Substitutions in a minibinder against a PqqD family protein

The binder covered a stretch of a PqqD family protein from Ignavibacteriales that ran from a hydrophobic helix, past a lysine-rich loop, to a pocket between a strand and neighbouring helices. All structures and binding outcomes described here came from computation, and none was measured.

Target sequence: MAKKEKPVLNYLELTPVYIVDFIDEGGMVTVLEPKFKKEWLKKLLKPVMKHENLKVRLDEIGSATWRLINGERKVQDIVNELVRIFGEKIDPADLRTTKFLTGLMHHDYITFKELTKERKY

Starting binder, 74 residues: QSELEEFLEELFRILPPRGPWFEPEDEEEEEEKYEEAYEISKYFGEEYGELDISNKEKFSELMDKVFEEREKNQ

At the start, the binder's first two helices lay against target Phe36, Trp40, Leu41, Leu44 and Leu45. The loop joining them reached the pocket around target Phe100 and ran beside Arg57 and Asp59. Each variant was built on the incumbent, the best design so far, and compared with it.

1. W21Y+Y43K left predicted affinity about the same, and the starting design remained the incumbent. In the binder's loop, Tyr21 kept the backbone hydrogen bond to target Asp59 and still touched Ile61, Gly62 and Phe100, but lacked tryptophan's reach to Ile90, Arg96 and Thr97. On the second helix, Lys43 lay against target Leu45 and Val48 and gave up Pro47. A smaller ring and lysine's aliphatic stem may have preserved enough of the packing.

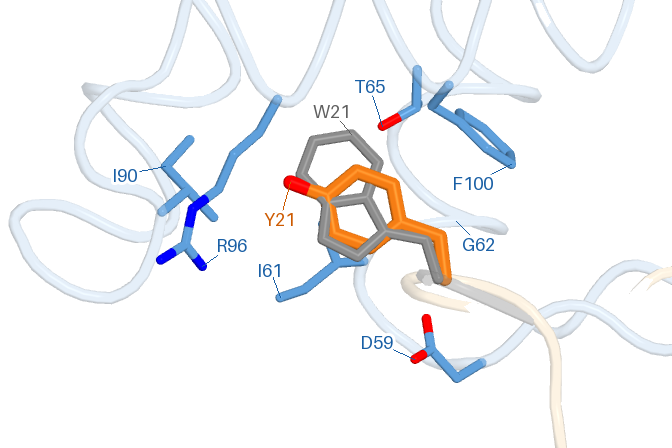
W21Y, with the old side chain in gray, the new one in orange and target residues, including Asp59, Ile61 and Phe100, in blue. The close-ups each come from a single predicted structure, whose polar contacts are dashed; the description keeps to bonds found in a majority of the models.

2. With I40F+E50G the modelled interaction got stronger, and this variant became the incumbent. Ile40, on the binder's second helix, had touched target Phe36 and Leu45. Phe40 kept Phe36 and traded Leu45 for Lys35, Val48 and Met49. Binder position 50, in a loop, had no lasting contact before or after. A broad ring covering more nonpolar surface was a plausible cause, although the two substitutions were never separated.

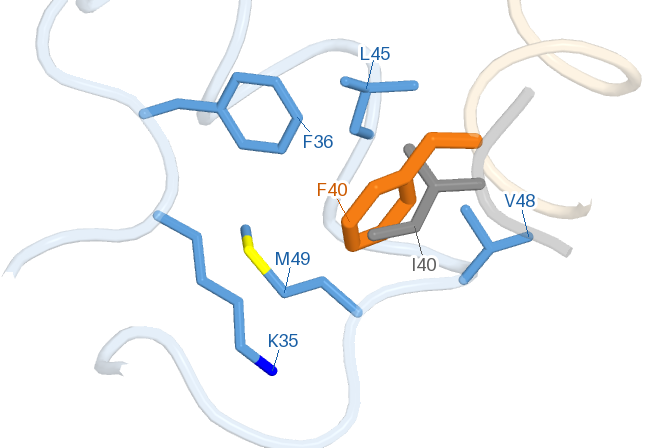
I40F among target Lys35, Phe36, Leu45, Val48 and Met49.

3. E6K+E36K was expected to be a much weaker binder and was dropped. Binder Glu6 had hydrogen-bonded to target Trp40, and Glu36 had formed a salt bridge with target Lys35. Lys6 lost its hold on the target, while Lys36 lay against Met49 and Leu54 instead. The binder shifted, and its Phe7 came away from target Phe36 and Leu41. Reversing two charges near a lysine-rich loop probably replaced attraction with repulsion, though the share of each was unknown.

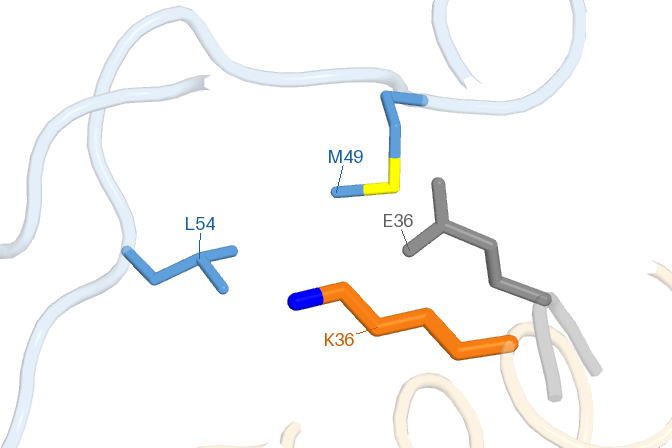
E36K beside target Met49 and Leu54, with the old binder superimposed on the new pose.

4. Predicted affinity rose with Y48M, which was carried forward. Tyr48, on the binder's second helix, had touched target Trp40 and Leu44, whereas Met48 touched only Leu44. The gain belonged to this substitution alone, yet no new contact accounted for it. A flexible, nonpolar side chain may simply have fitted against the leucine more easily than a rigid phenol.

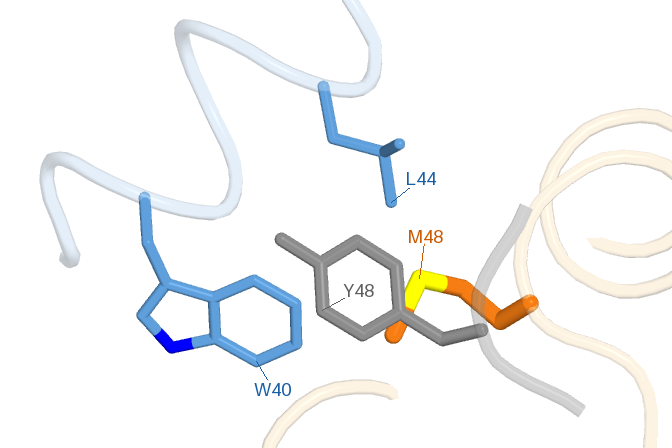
Y48M beside target Trp40 and Leu44.

5. E10D+L51I made the modelled interaction weaker and was not kept. On the binder's first helix, Asp10 retained the glutamate's contacts with target Phe36 and Leu41 and its hydrogen bond to the Lys37 backbone. It lost its packing against Lys37 but gained a salt bridge to Lys38, as did binder Glu9. Binder position 51 stayed clear of the target, and binder Ile14 lost touch with target Leu54. The new salt bridges did not bring a net gain, and the contacts left the cause of the decline unclear.

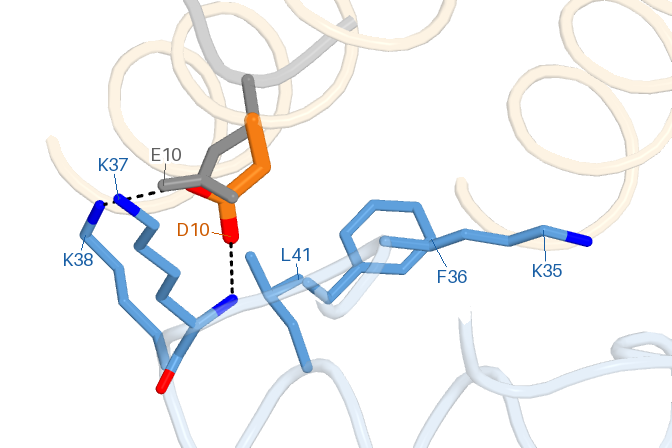
E10D beside target Phe36, Lys37, Lys38 and Leu41.

6. F7M caused a large fall in predicted affinity, so Phe7 stayed. From the binder's first helix, its ring had nestled against target Phe36, Leu41 and Leu45. Met7 still reached the leucines but lost Phe36, and fresh contacts from binder Glu6 and Phe40 did not compensate. This single substitution suggested that the site needed ring-to-ring packing, or at least a ring's bulk, beyond mere hydrophobicity.

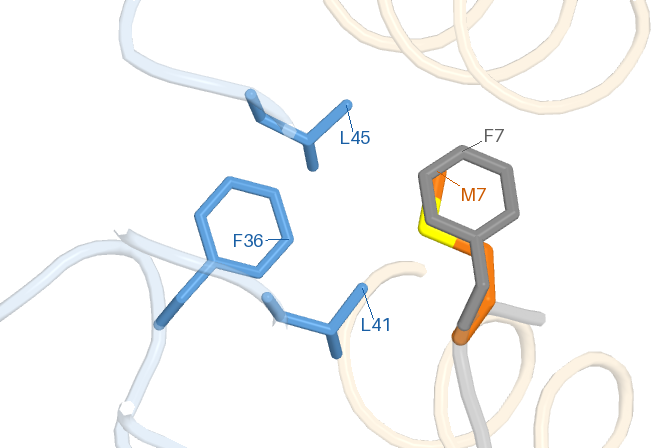
F7M among target Phe36, Leu41 and Leu45.

7. For E10D+S41A the modelled interaction was essentially unchanged, and the incumbent stood. Binder Asp10 again touched target Phe36 and hydrogen-bonded to the Lys37 backbone, but no longer packed against Lys37 or Leu41. Binder position 41, on the second helix, made no persistent contact as serine or alanine. The shorter acid appeared tolerable here, and the decline in variant 5 was therefore hard to blame on E10D alone.

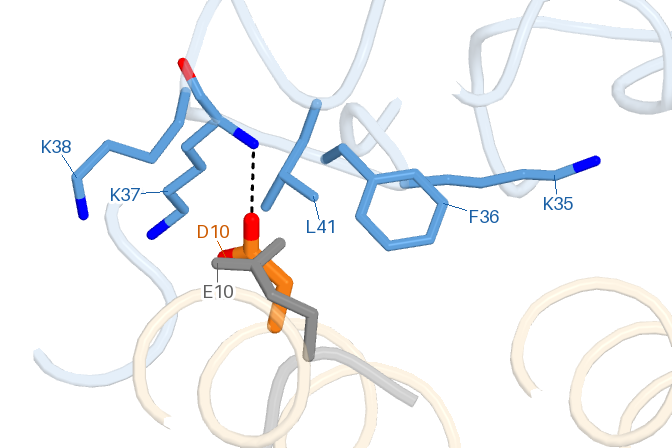
E10D next to target Phe36, Lys37 and Leu41.

8. D26E+F40K was expected to bind far more weakly and was discarded. Binder position 26, in the loop, stayed off the target. Lys40 lost all of the phenylalanine's packing against target Lys35, Phe36, Val48 and Met49, and brought a positive charge close to Lys35. Binder Phe7 also lost target Phe36. Placing a cation on a nonpolar patch beside another cation was the likelier cause, in keeping with variant 2, though D26E was not tested alone.

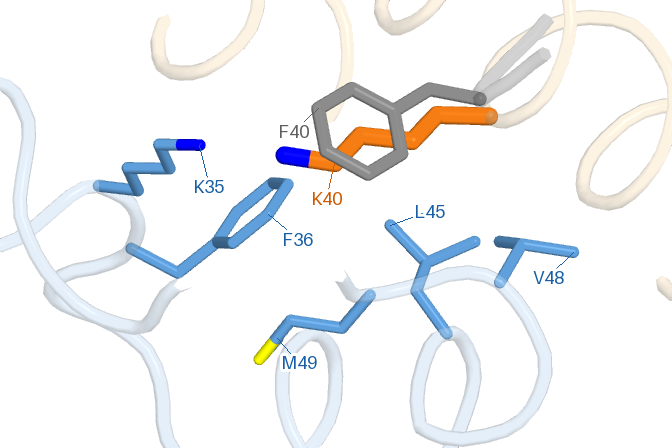
F40K among target Lys35, Phe36, Leu45, Val48 and Met49.

9. P17D had no clear effect on predicted affinity and was not adopted. Neither proline nor aspartate at this binder loop position engaged the target consistently. At target Leu54, a contact from binder Ile14 disappeared and one from binder Lys33 appeared. The loop seemed able to do without this proline's rigidity.

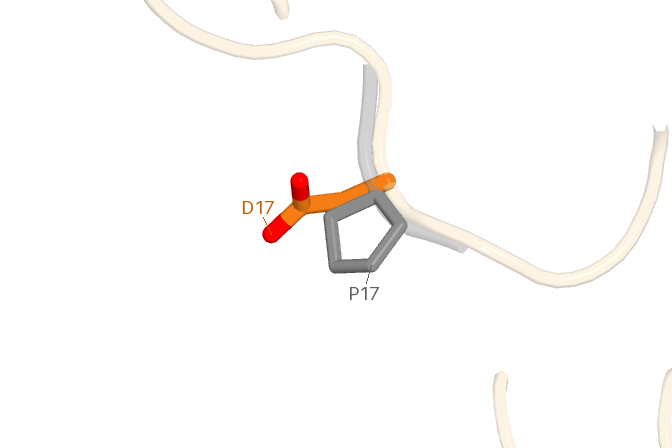
P17D, with no target residue close enough to be drawn.

10. With I14Q+W21S the modelled interaction got much weaker, and the incumbent was retained. Binder Ile14 had rested against target Lys35 and Leu54, while Trp21 had filled the pocket lined by Ile61, Leu82, Ile90, Arg96, Thr97 and Phe100. The variant could not be placed reliably, so its contacts were unknown. Both substitutions replaced hydrophobic side chains with polar ones. Tyrosine had been tolerated at position 21, so serine may have left the pocket too empty, but Gln14 could also have contributed.

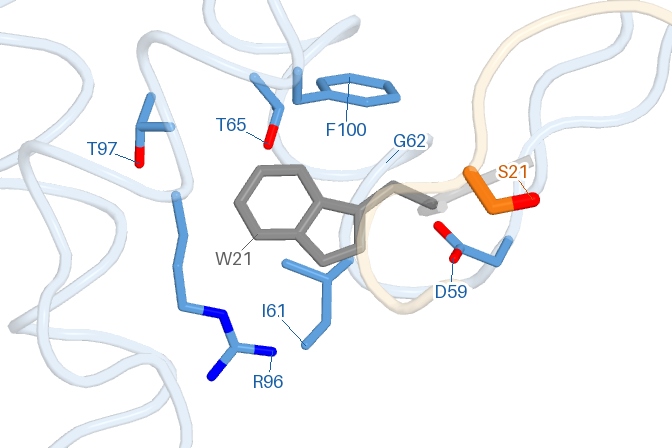
W21S at the pocket around target Asp59, Ile61, Arg96, Thr97 and Phe100.

11. E10D+P16V was expected to be a stronger binder and became the incumbent. As in variant 7, binder Asp10 kept target Phe36 and the hydrogen bond to the Lys37 backbone, while shedding its packing against Lys37 and Leu41. Binder loop position 16 had no stable contact as proline or valine. E10D had now accompanied a fall, no change and a rise in predicted affinity, which hinted that its partner substitution mattered. Valine may have let the loop settle differently, but the contacts did not show this.

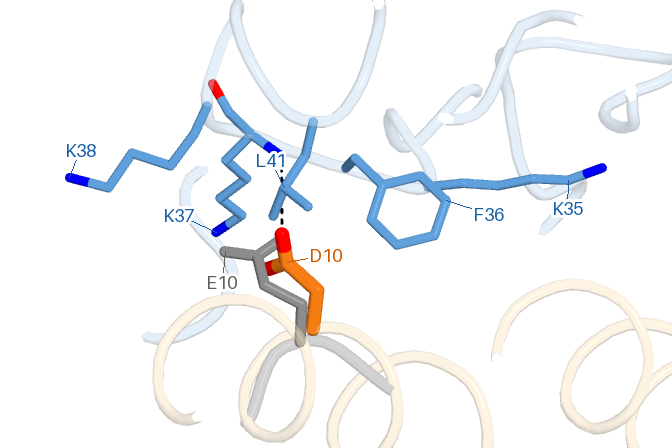
E10D alongside target Lys35, Phe36, Lys37, Lys38 and Leu41.

12. Predicted affinity fell sharply with F44L, which was rejected. Phe44, on the binder's second helix, had lain against target Trp40, Leu41 and Leu44. With leucine in its place, no dependable binding arrangement emerged. Leucine is hydrophobic but smaller and lacks a flat face, so it probably could not fill the space beside Trp40. As at position 7, one aliphatic replacement for phenylalanine was enough to do serious harm.

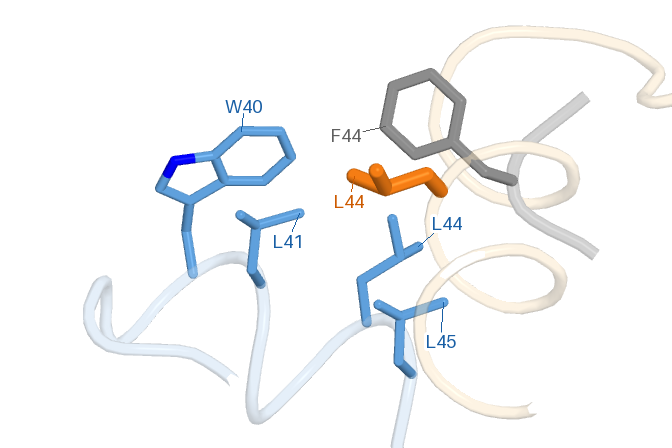
F44L among target Trp40, Leu41, Leu44 and Leu45, with the variant superimposed on the incumbent's pose.

13. E3P was expected to bind about as well as the incumbent, which stayed. Near the start of the binder's first helix, Pro3 touched target Trp40 as Glu3 had, while binder Glu6 lost contact with target Lys38. Proline is often tolerated in a helix's first turn, and this peripheral contact apparently did not need a charge.

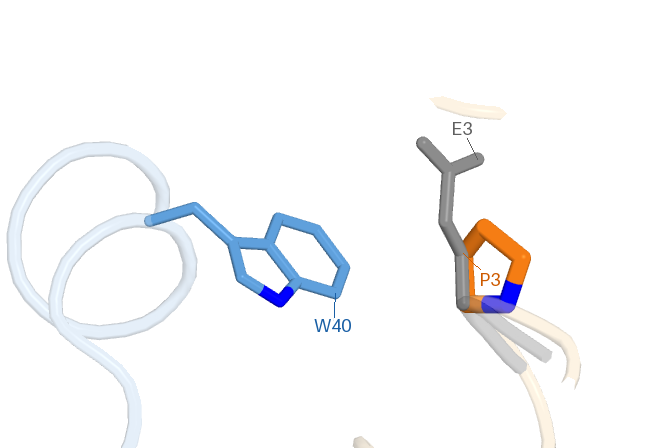
E3P beside target Trp40.

14. E46K left the modelled interaction much as it was and was not carried forward. Position 46, on the binder's second helix, had no sustained contact with the target as either residue. In contrast to variant 3, this charge reversal removed no interaction with the target, which probably explained the tolerance.

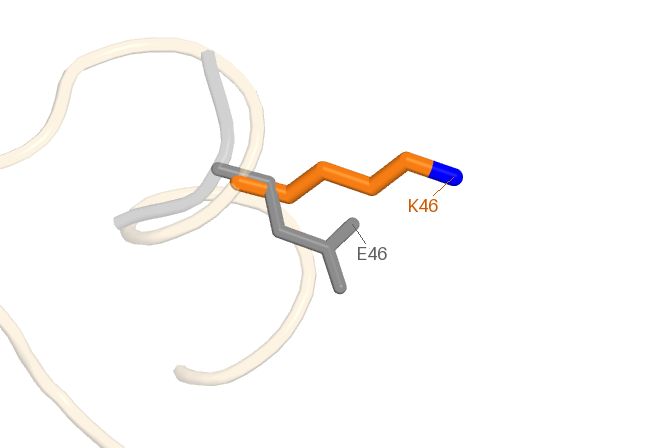
E46K, with no target residue within drawing range.

15. D26S+I53V lowered predicted affinity greatly and was set aside. Binder Asp26 and Ile53 both sat in loops without persistent target contacts, yet the variant's position on the target became uncertain. The interface contacts offered no explanation. Asp26 might have stabilised the start of the second helix, or Ile53 the binder's own packing. Both variants that altered position 26 fared badly, but each carried another substitution.

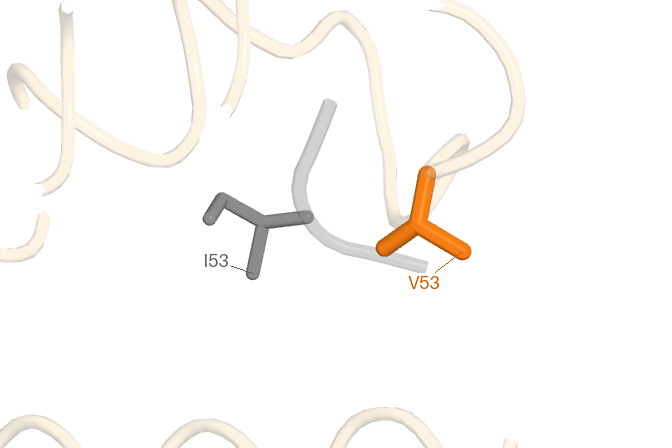
I53V, with the variant superimposed on the incumbent's pose and no target residue near enough to be drawn.

16. With E31K, predicted affinity held roughly level, and the incumbent was unchanged. Neither glutamate nor lysine at this position on the binder's second helix made regular contact with the target. As at position 46, the sign of a charge outside the interface seemed to matter little.

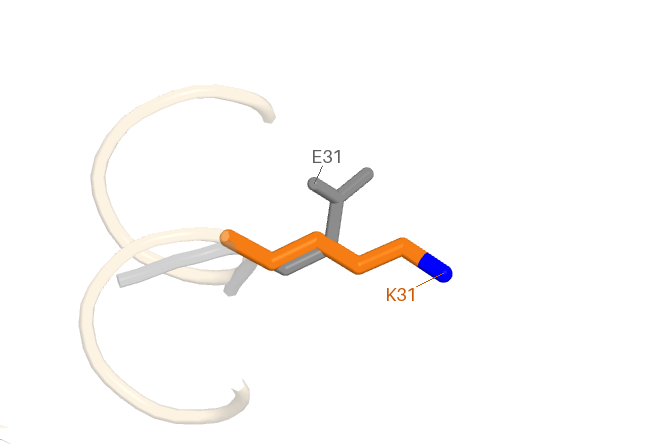
E31K, with no target residue close enough to appear.

17. E3P+K42Q was expected to be neither a stronger nor a weaker binder and was not kept. Binder Pro3 again preserved the contact with target Trp40, and position 42, on the second helix, stayed clear of the target. Since E3P alone had been neutral, removing the charge at position 42 also appeared to have little effect.

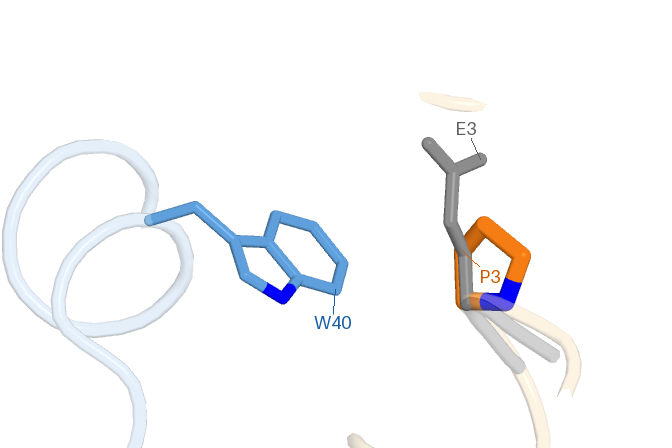
E3P against target Trp40.

The best design was variant 11, which carried E10D+P16V+I40F+Y48M+E50G. It was expected to be a much stronger binder than the starting design, and its interface was modelled with confidence.

Final sequence: QSELEEFLEDLFRILVPRGPWFEPEDEEEEEEKYEEAYEFSKYFGEEMGGLDISNKEKFSELMDKVFEEREKNQ

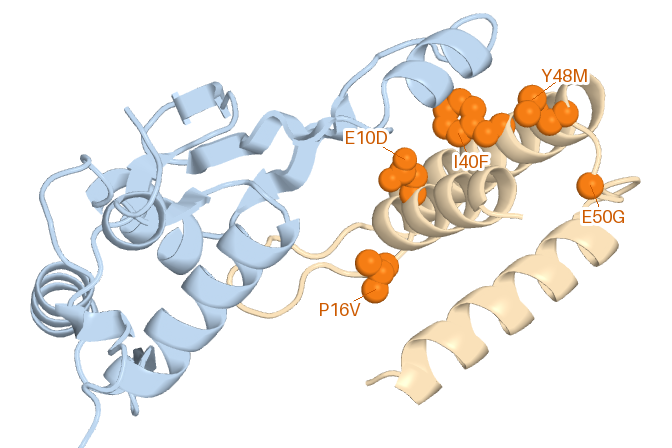
The whole final complex, with the target in pale blue, the binder in pale orange and the side chains that differ from the start as orange spheres.

The predictions favored aromatic side chains against the target's hydrophobic helix and adjoining loops. The clearest cases were binder Phe7, against target Phe36, Leu41 and Leu45, and binder Phe44, against target Trp40, Leu41 and Leu44. Paired substitutions also pointed to phenylalanine at binder position 40, near target Val48 and Met49, and to tryptophan or tyrosine at position 21, in the Phe100 pocket. Binder Phe22 also lay against target Phe100 but was never varied. At binder position 48, methionine was preferred to tyrosine.

Around this core, the favored designs kept acids at binder positions 6, 10 and 36 to meet target Trp40, the Lys37 backbone and Lys35, respectively. Salt bridges from binder Arg13 and Arg18 to target Glu33, and from binder Glu29 to target Arg57, persisted but went untested. The predictions argued against aliphatic replacements for Phe7 or Phe44 and, less directly, against lysines facing the target's basic loop or polar replacements at binder positions 14 and 21 together. Binder positions 3, 17, 31, 42 and 46 tolerated the changes tried, but the outcome at Asp26 and Ile53 showed that lacking a target contact did not guarantee such freedom.